# Recognition of the ribonuclease P protein component by a minibinder

The starting design is a 72-residue minibinder, an acidic loop followed by three helices, that lies across an arginine-rich face of the ribonuclease P protein component from Synechococcales.

Target: MVLPQRHRLRGRGVFDYIYQRGQRFQQGLLQLRVADAATNLLREPPETLEGELRFGVVISSKVSKRAVKRNRLRRLLHEAFLRQTFRSDLPPTWLLLNLRPGAVELSDDNLLEEWSTLIQRAGLTDS

Starting design: QEEEEGEEGEGDPPAMERRGRAALNLLRRMRAAGFSSAEIRTAIRKLASYLIRLGFMSALAPMMDFEWEIDQ

This is the structural model for those sequences.
Amino acid sequence: MVLPQRHRLRGRGVFDYIYQRGQRFQQGLLQLRVADAATNLLREPPETLEGELRFGVVISSKVSKRAVKRNRLRRLLHEAFLRQTFRSDLPPTWLLLNLRPGAVELSDDNLLEEWSTLIQRAGLTDS
Amino acid sequence: QEEEEGEEGEGDPPAMERRGRAALNLLRRMRAAGFSSAEIRTAIRKLASYLIRLGFMSALAPMMDFEWEIDQ
Repeated sequence: MVLPQRHRLRGRGVFDYIYQRGQRFQQGLLQLRVADAATNLLREPPETLEGELRFGVVISSKVSKRAVKRNRLRRLLHEAFLRQTFRSDLPPTWLLLNLRPGAVELSDDNLLEEWSTLIQRAGLTDS
Repeated sequence: QEEEEGEEGEGDPPAMERRGRAALNLLRRMRAAGFSSAEIRTAIRKLASYLIRLGFMSALAPMMDFEWEIDQ
């Protein structure tokens, strides 16, 4: 499954903004940066408010030197993002997830549990 | 014609990869030389912004990892 374009983080300015201004959350081997979208940094404005969440996953070679393994983890987390019901009252929001060394050795269930706990800690769900 | 950078810096030019490694080596040398965590975080922020603006996205995750290590 491929992350739809409306949900992709893209652009040097966007990543720099999230890195400099994003609020940081951590759970296990996952780190999440959350920022209110600076939509003036986008080439095209968003078409709908529901599609305002954007998500990116960054994985260093220290997690795995194998691109196939890093891409599998990225796909797994993209699918988790797409399945997740987020709060309906969120403003446009940008999420940048970083996987730390050791993440390739986690079972899928344990990794997804860390993801689920992390987005709850970040206040992104109604739990 | 500039392409928008995505979440992964696959295929970064060799010169940019060398710059990323040099940046990480500089940060490790600062740590070994006894610079404070605050000084190192400032250097991380400046170097990360520099590399991101050049389009070297493959440095993003290692820089975030190093920052986390300093925060511990």

Binder helix 2 rests against the target helix bearing R12, F15, D16, Y19 and Q20. Helix 3 lays M57, L60 and M64 against target F15 and Y19 and extends over the neighboring strands. Around this nonpolar center, binder carboxylates meet target arginines: E5 pairs with R12, E7 with R74, D65 with R100, and E67 with R24 and R33.

All structures and effects on binding described here come from computation, not from experiment. Each mutant is made from the baseline, the best design so far, and compared with it.

## Helix 3 and its neighbors

The first mutant, E8→K with S58→E, is a better predicted binder than the starting design. S58 has no lasting partner, whereas E58 forms a salt bridge with target R74 and a hydrogen bond to the backbone of target I59. In the loop, E8 only grazes the target and K8 makes no steady contact. Binder I52 also gains packing against target F15, while E7 lets go of target G56 and V57. The longer, charged side chain at 58 plausibly explains the gain, though K8 may contribute. Both mutations enter the baseline.

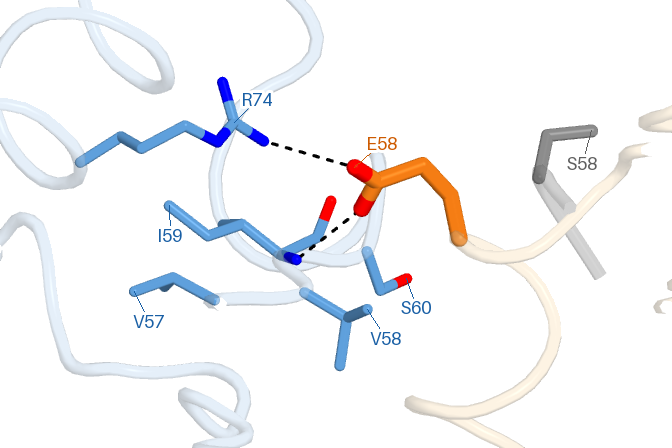
S58→E beside target I59 and R74, with the old side chain in gray, the new one in orange and target residues in blue. Each close-up shows one of several predicted models, with close polar atoms joined by dashes; the description keeps to bonds found in a majority of the models.

D12→T with W68→T is predicted to destabilize the complex. Loop position 12 has no steady contact in either form. At 68, an indole lying against target Q26 gives way to a threonine that hydrogen-bonds to target Q31, and binder E58 loses its hydrogen bond to target I59. The new polar contact may be poor compensation for a broad ring, and the baseline stands.

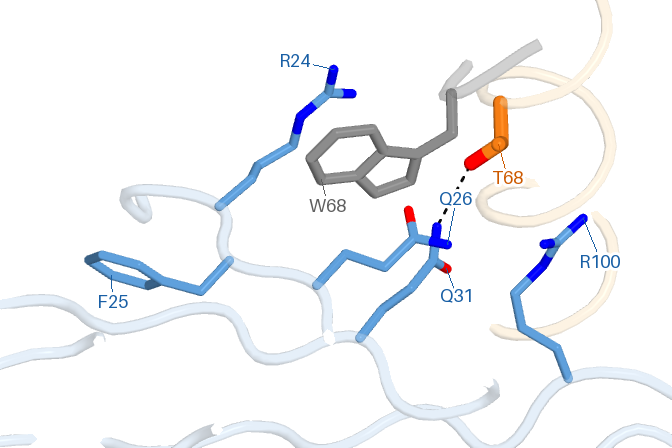
W68→T among target Q26, Q31 and R100.

Combining L54→G with M57→D gives a far poorer predicted binder, which cannot be placed on the target with confidence. In the baseline, L54 of helix 2 only brushes target R12, while M57 rests on target F15. A carboxylate would be costly to bury against that ring, and glycine may loosen helix 2. Neither mutation is kept.

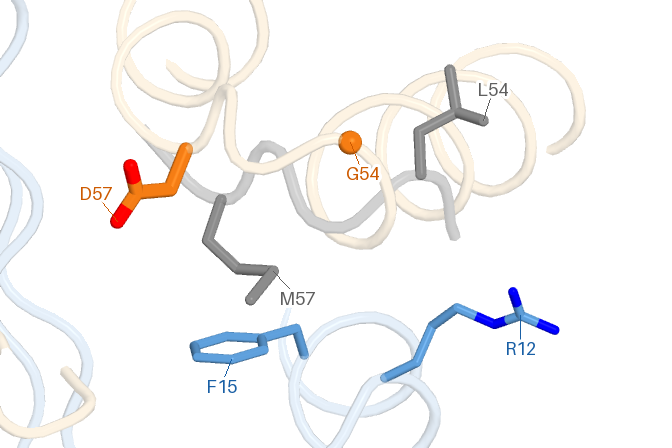
M57→D and L54→G near target R12 and F15.

M57→A with L60→M is predicted to destabilize the complex greatly. M60 preserves the leucine's contacts with target F15 and Y19 and also reaches target L96, and binder R53 gains packing against target D16. A57, however, gives up target F15 and merely skims target V58. The added contacts apparently cannot replace a large nonpolar side chain at 57, and the mutant is dropped.

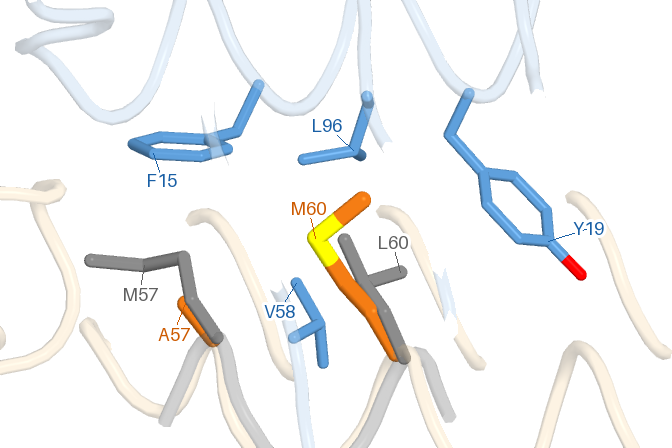
L60→M and M57→A with target F15, Y19, V58 and L96.

The mutant carrying E58→S and W68→E is a poorer predicted binder. E68 still lies against target Q26, as the tryptophan does, but S58 forfeits the links to target R74 and I59. Binder E7 returns to target G56 and V57, and I52 leaves target F15. This reversal of the earlier rearrangement suggests that losing E58 accounts for part of the cost. The baseline retains E58 and W68.

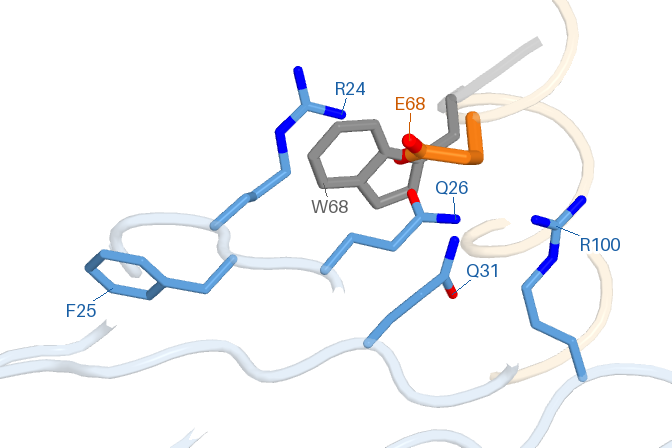
W68→E beside target R24, Q26 and R100.

M57→F together with E58→S is predicted to destabilize the complex. The phenylalanine keeps the methionine's contact with target F15 and extends to target R12, but the serine again leaves target R74 and I59 unengaged at this position. The binder shifts, and its E7 settles against target G56 and V57. Any benefit from the ring seems outweighed by the missing glutamate, so the baseline is unchanged.

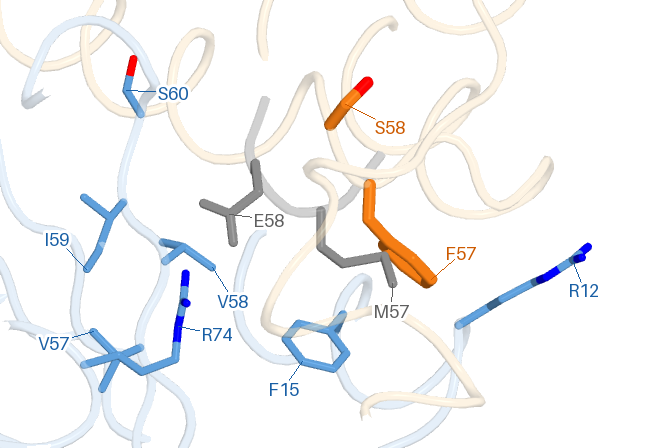
M57→F and E58→S with target R12, F15, I59 and R74.

## The acidic loop and the helical faces

E10→V in the loop with E17→Y in helix 1 yields a much poorer predicted binder and is discarded. Neither glutamate has a steady partner in the baseline; V10 finds none, and Y17 only brushes target S61 and R70. Yet the binder moves, bringing L60 onto target V58 and parting E58 from target R74 and I59. The harm may therefore be indirect, although the local contacts do not explain the movement.

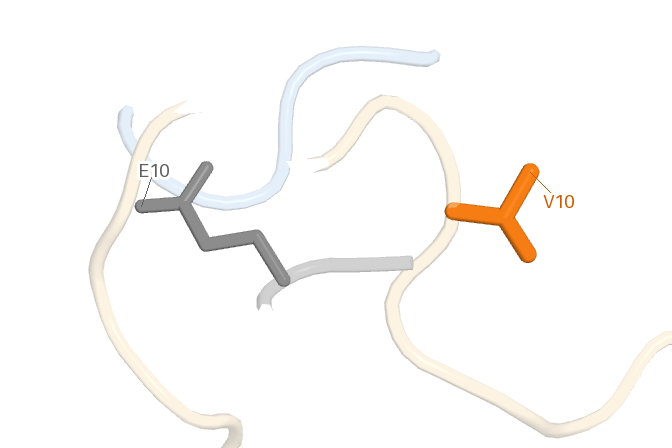
E10→V, with the old binder laid onto the new pose and no target residue near enough to draw.

With M64→Q and E67→G, the complex is predicted to be strongly destabilized, and no reliable binding arrangement emerges. Baseline M64 nestles among target Y19, Q31, R33 and N98, while E67 hydrogen-bonds to target Y19 and pairs with target R24 and R33. Glutamine would put a polar amide in a packed site, and glycine removes the charge while favoring the helix less. Either could be responsible, and neither is carried forward.

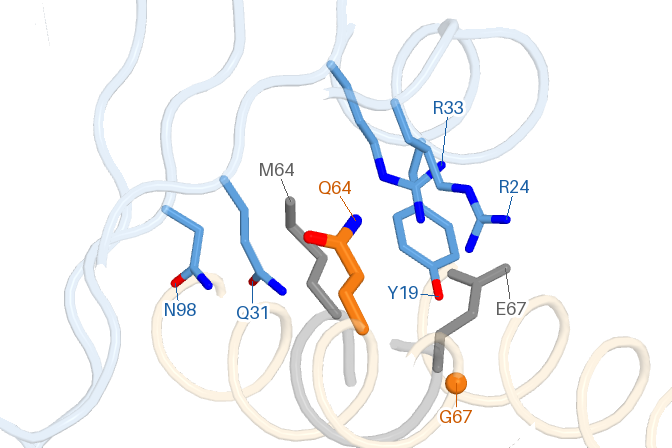
M64→Q and E67→G laid onto the earlier pose, near target Y19, R24, R33 and N98.

G11→P paired with E58→S makes a poorer predicted binder. Position 11 has no steady contact as glycine or proline, and S58 lacks the glutamate's bonds to target R74 and I59. The pose changes, placing binder R45 near the like charge of target R24. Proline may constrain the loop, but the recurring setback with S58 suggests that E58 helps position helix 3. The baseline stays.

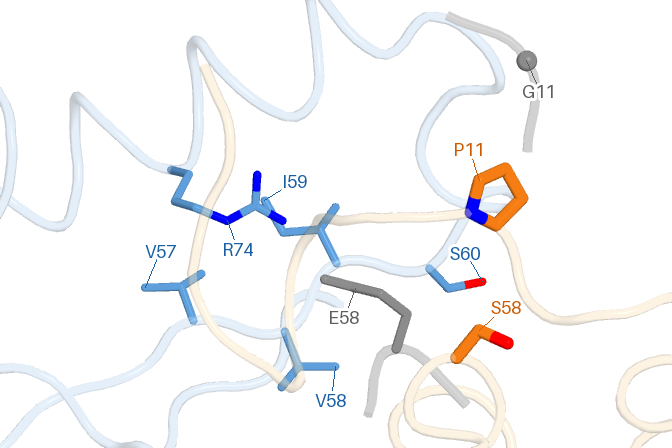
E58→S and G11→P, shown with target V57 to S60 and R74.

## Around target F15 and Y19

M57→F with D71→R is predicted to stabilize the complex. F57 covers target R12 as well as F15, the methionine's partner, and a flat ring suits both an aromatic neighbor and an arginine's long side chain. R71 abandons the aspartate's salt bridge to target R24 without finding a steady replacement. The contacts thus point to F57 as the likelier source of the gain, though it is not tested alone. Both mutations join the baseline.

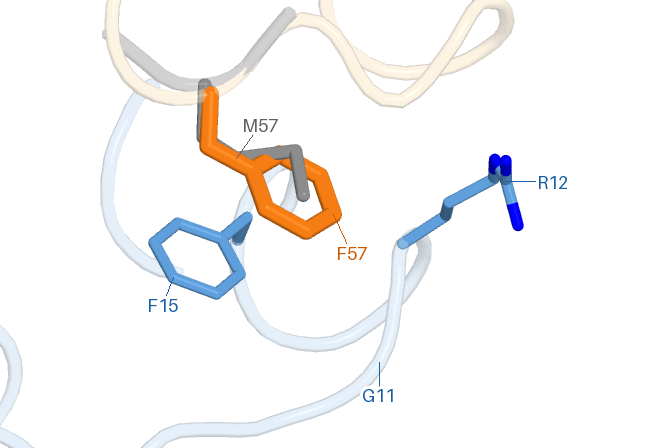
M57→F beside target G11, R12 and F15.

The I52→R, F57→E mutant is a far poorer predicted binder, with no dependable pose. In the baseline, both side chains press against target R12 and F15, and I52 also meets target D16. Although the new charges might seem to complement target D16 and R12, they replace the nonpolar cover over target F15, probably at a high cost in desolvation. I52 and F57 remain.

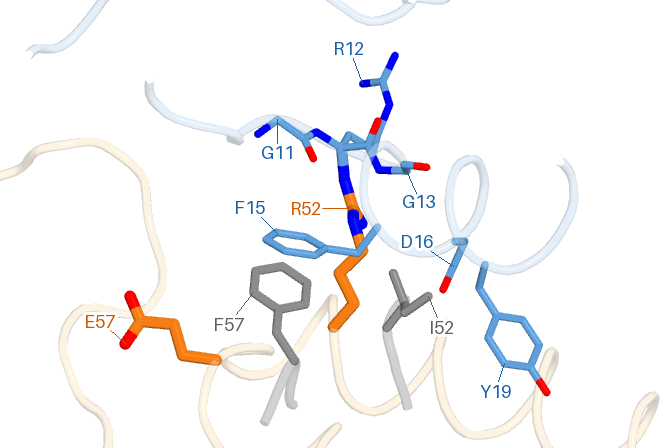
I52→R and F57→E with target R12, F15 and D16.

S49→Y with E67→D is predicted to destabilize the complex severely, leaving the binder's placement uncertain. The small S49 hydrogen-bonds to target D16 and Q20, where a tyrosine may not fit. Aspartate at 67 keeps the charge that pairs with target R24 and R33 but has less reach toward target Y19. This mutant alone cannot apportion the loss, and it is set aside.

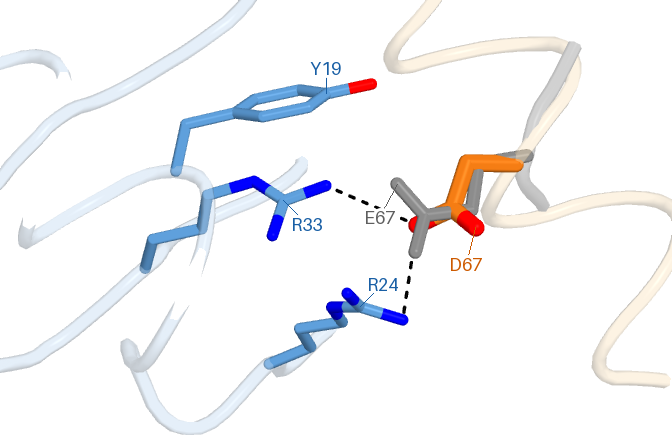
E67→D facing target Y19, R24 and R33.

I44→M with E67→D gives a better predicted binder and becomes the baseline. D67 stays paired with target R24 and R33 but loses the hydrogen bond to target Y19, a ring that M44 touches more lightly than I44 does. Binder D65 also loses its hydrogen bond to target N98. The gain may arise farther away: binder E4, E5 and E7 pick up contacts with target R10, G11 and G56, respectively, and binder R28 moves clear of target K62. Since D67 is tolerated here, Y49 is the likelier cause of the preceding loss.

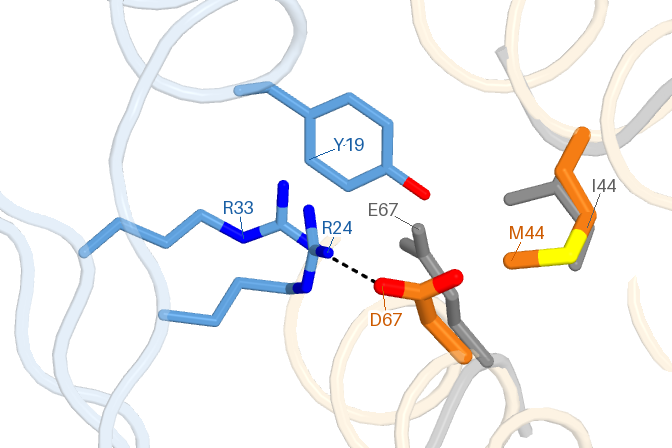
E67→D and I44→M around target Y19, R24 and R33.

Introducing M44→S and A61→S is predicted to stabilize the complex further. Position 44 still only grazes target Y19. Binder S61 keeps the alanine's packing against target V58 and S60, though not I59, and its backbone hydrogen bond to target N98. Its hydroxyl adds hydrogen bonds to target N98 and the backbone of target S60. These may outweigh binder E4 parting from target R10, M63 easing off target Y19, and R28 returning toward target K62. Both serines are carried forward.

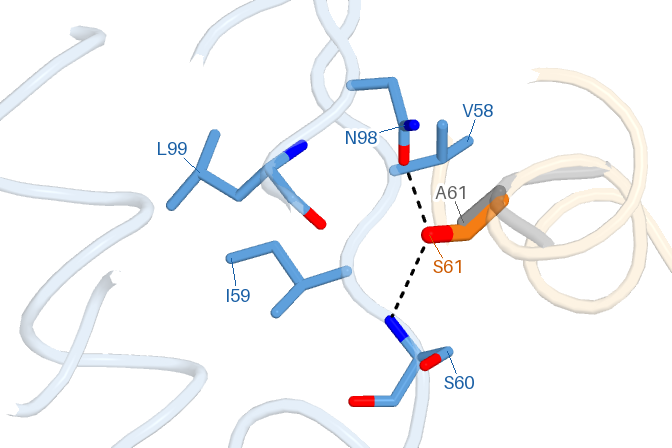
A61→S among target V58, S60 and N98.

## Along target G11 to Q20

E5→N with F57→V produces a much poorer predicted binder whose position on the target is unresolved. Baseline E5 forms a salt bridge with target R12 and a main-chain hydrogen bond with target G11, while F57 lies against target R12 and F15. Asparagine lacks the charge, and valine is short and less suited to a helix, so both may weaken the hold on this patch. Neither is adopted.

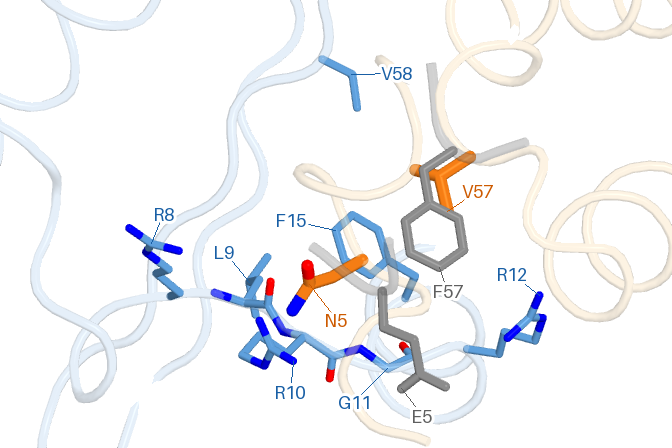
E5→N and F57→V laid onto the earlier pose, near target G11, R12 and F15.

R45→S with M63→S is predicted to destabilize the complex greatly, and no convincing pose is found. Baseline R45 lies against target Q20 and hydrogen-bonds to it through the binder's backbone; M63 scarcely meets target Y19. Such modest contacts do not readily explain so large a loss, and the long side chains may also support the binder's own fold. The baseline keeps both.

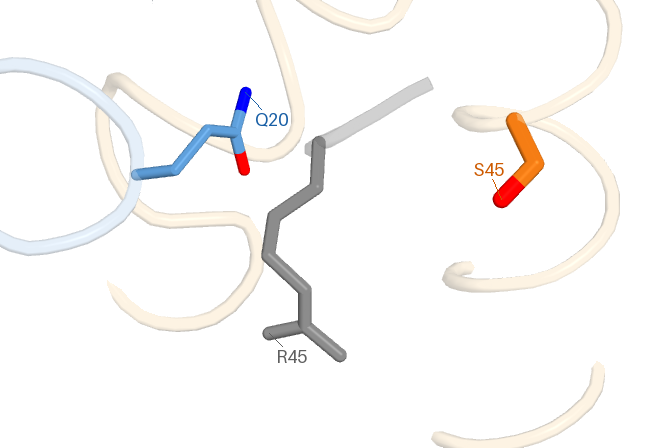
R45→S laid onto the earlier pose beside target Q20.

## The interface as a whole

The best design is the baseline established by M44→S and A61→S. Relative to the start it carries E8→K, I44→S, M57→F, S58→E, A61→S, E67→D and D71→R. It is a far better predicted binder than the starting design, with a confidently modelled interface.

Final design: QEEEEGEKGEGDPPAMERRGRAALNLLRRMRAAGFSSAEIRTASRKLASYLIRLGFFEALSPMMDFDWEIRQ

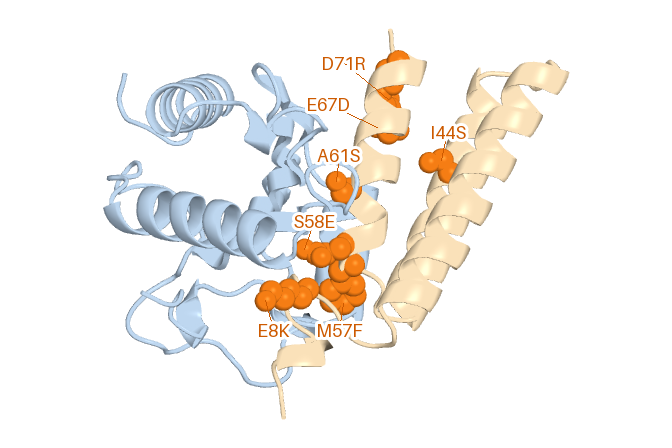
The final complex, with the target in pale blue, the binder in pale orange and side chains that differ from the start as orange spheres.

The predictions favor a nonpolar center over target F15 and Y19, built from binder I52, L60, M64 and a large hydrophobic residue at 57, probably best as phenylalanine. Small hydrogen-bonding side chains suit the close approaches: binder S49 against target D16 and Q20, and binder S61 against target S60 and N98. At the rim, the favored designs lay W68 on target Q26 and offer carboxylates to the target's arginines, with E5 toward R12, E7 and E58 toward R74, D65 toward R100, and either acid at 67 toward R24 and R33. A bulky residue at 44 and an acid at 71 appear dispensable.

Because the mutations come in pairs, these individual preferences remain inferences. Taken together, the predictions argue against charge at binder positions 52 and 57, a small residue at 57, bulk at 49, a polar residue at 64, trimming R45, M63 or W68, and removing the carboxylates at 58 and 67.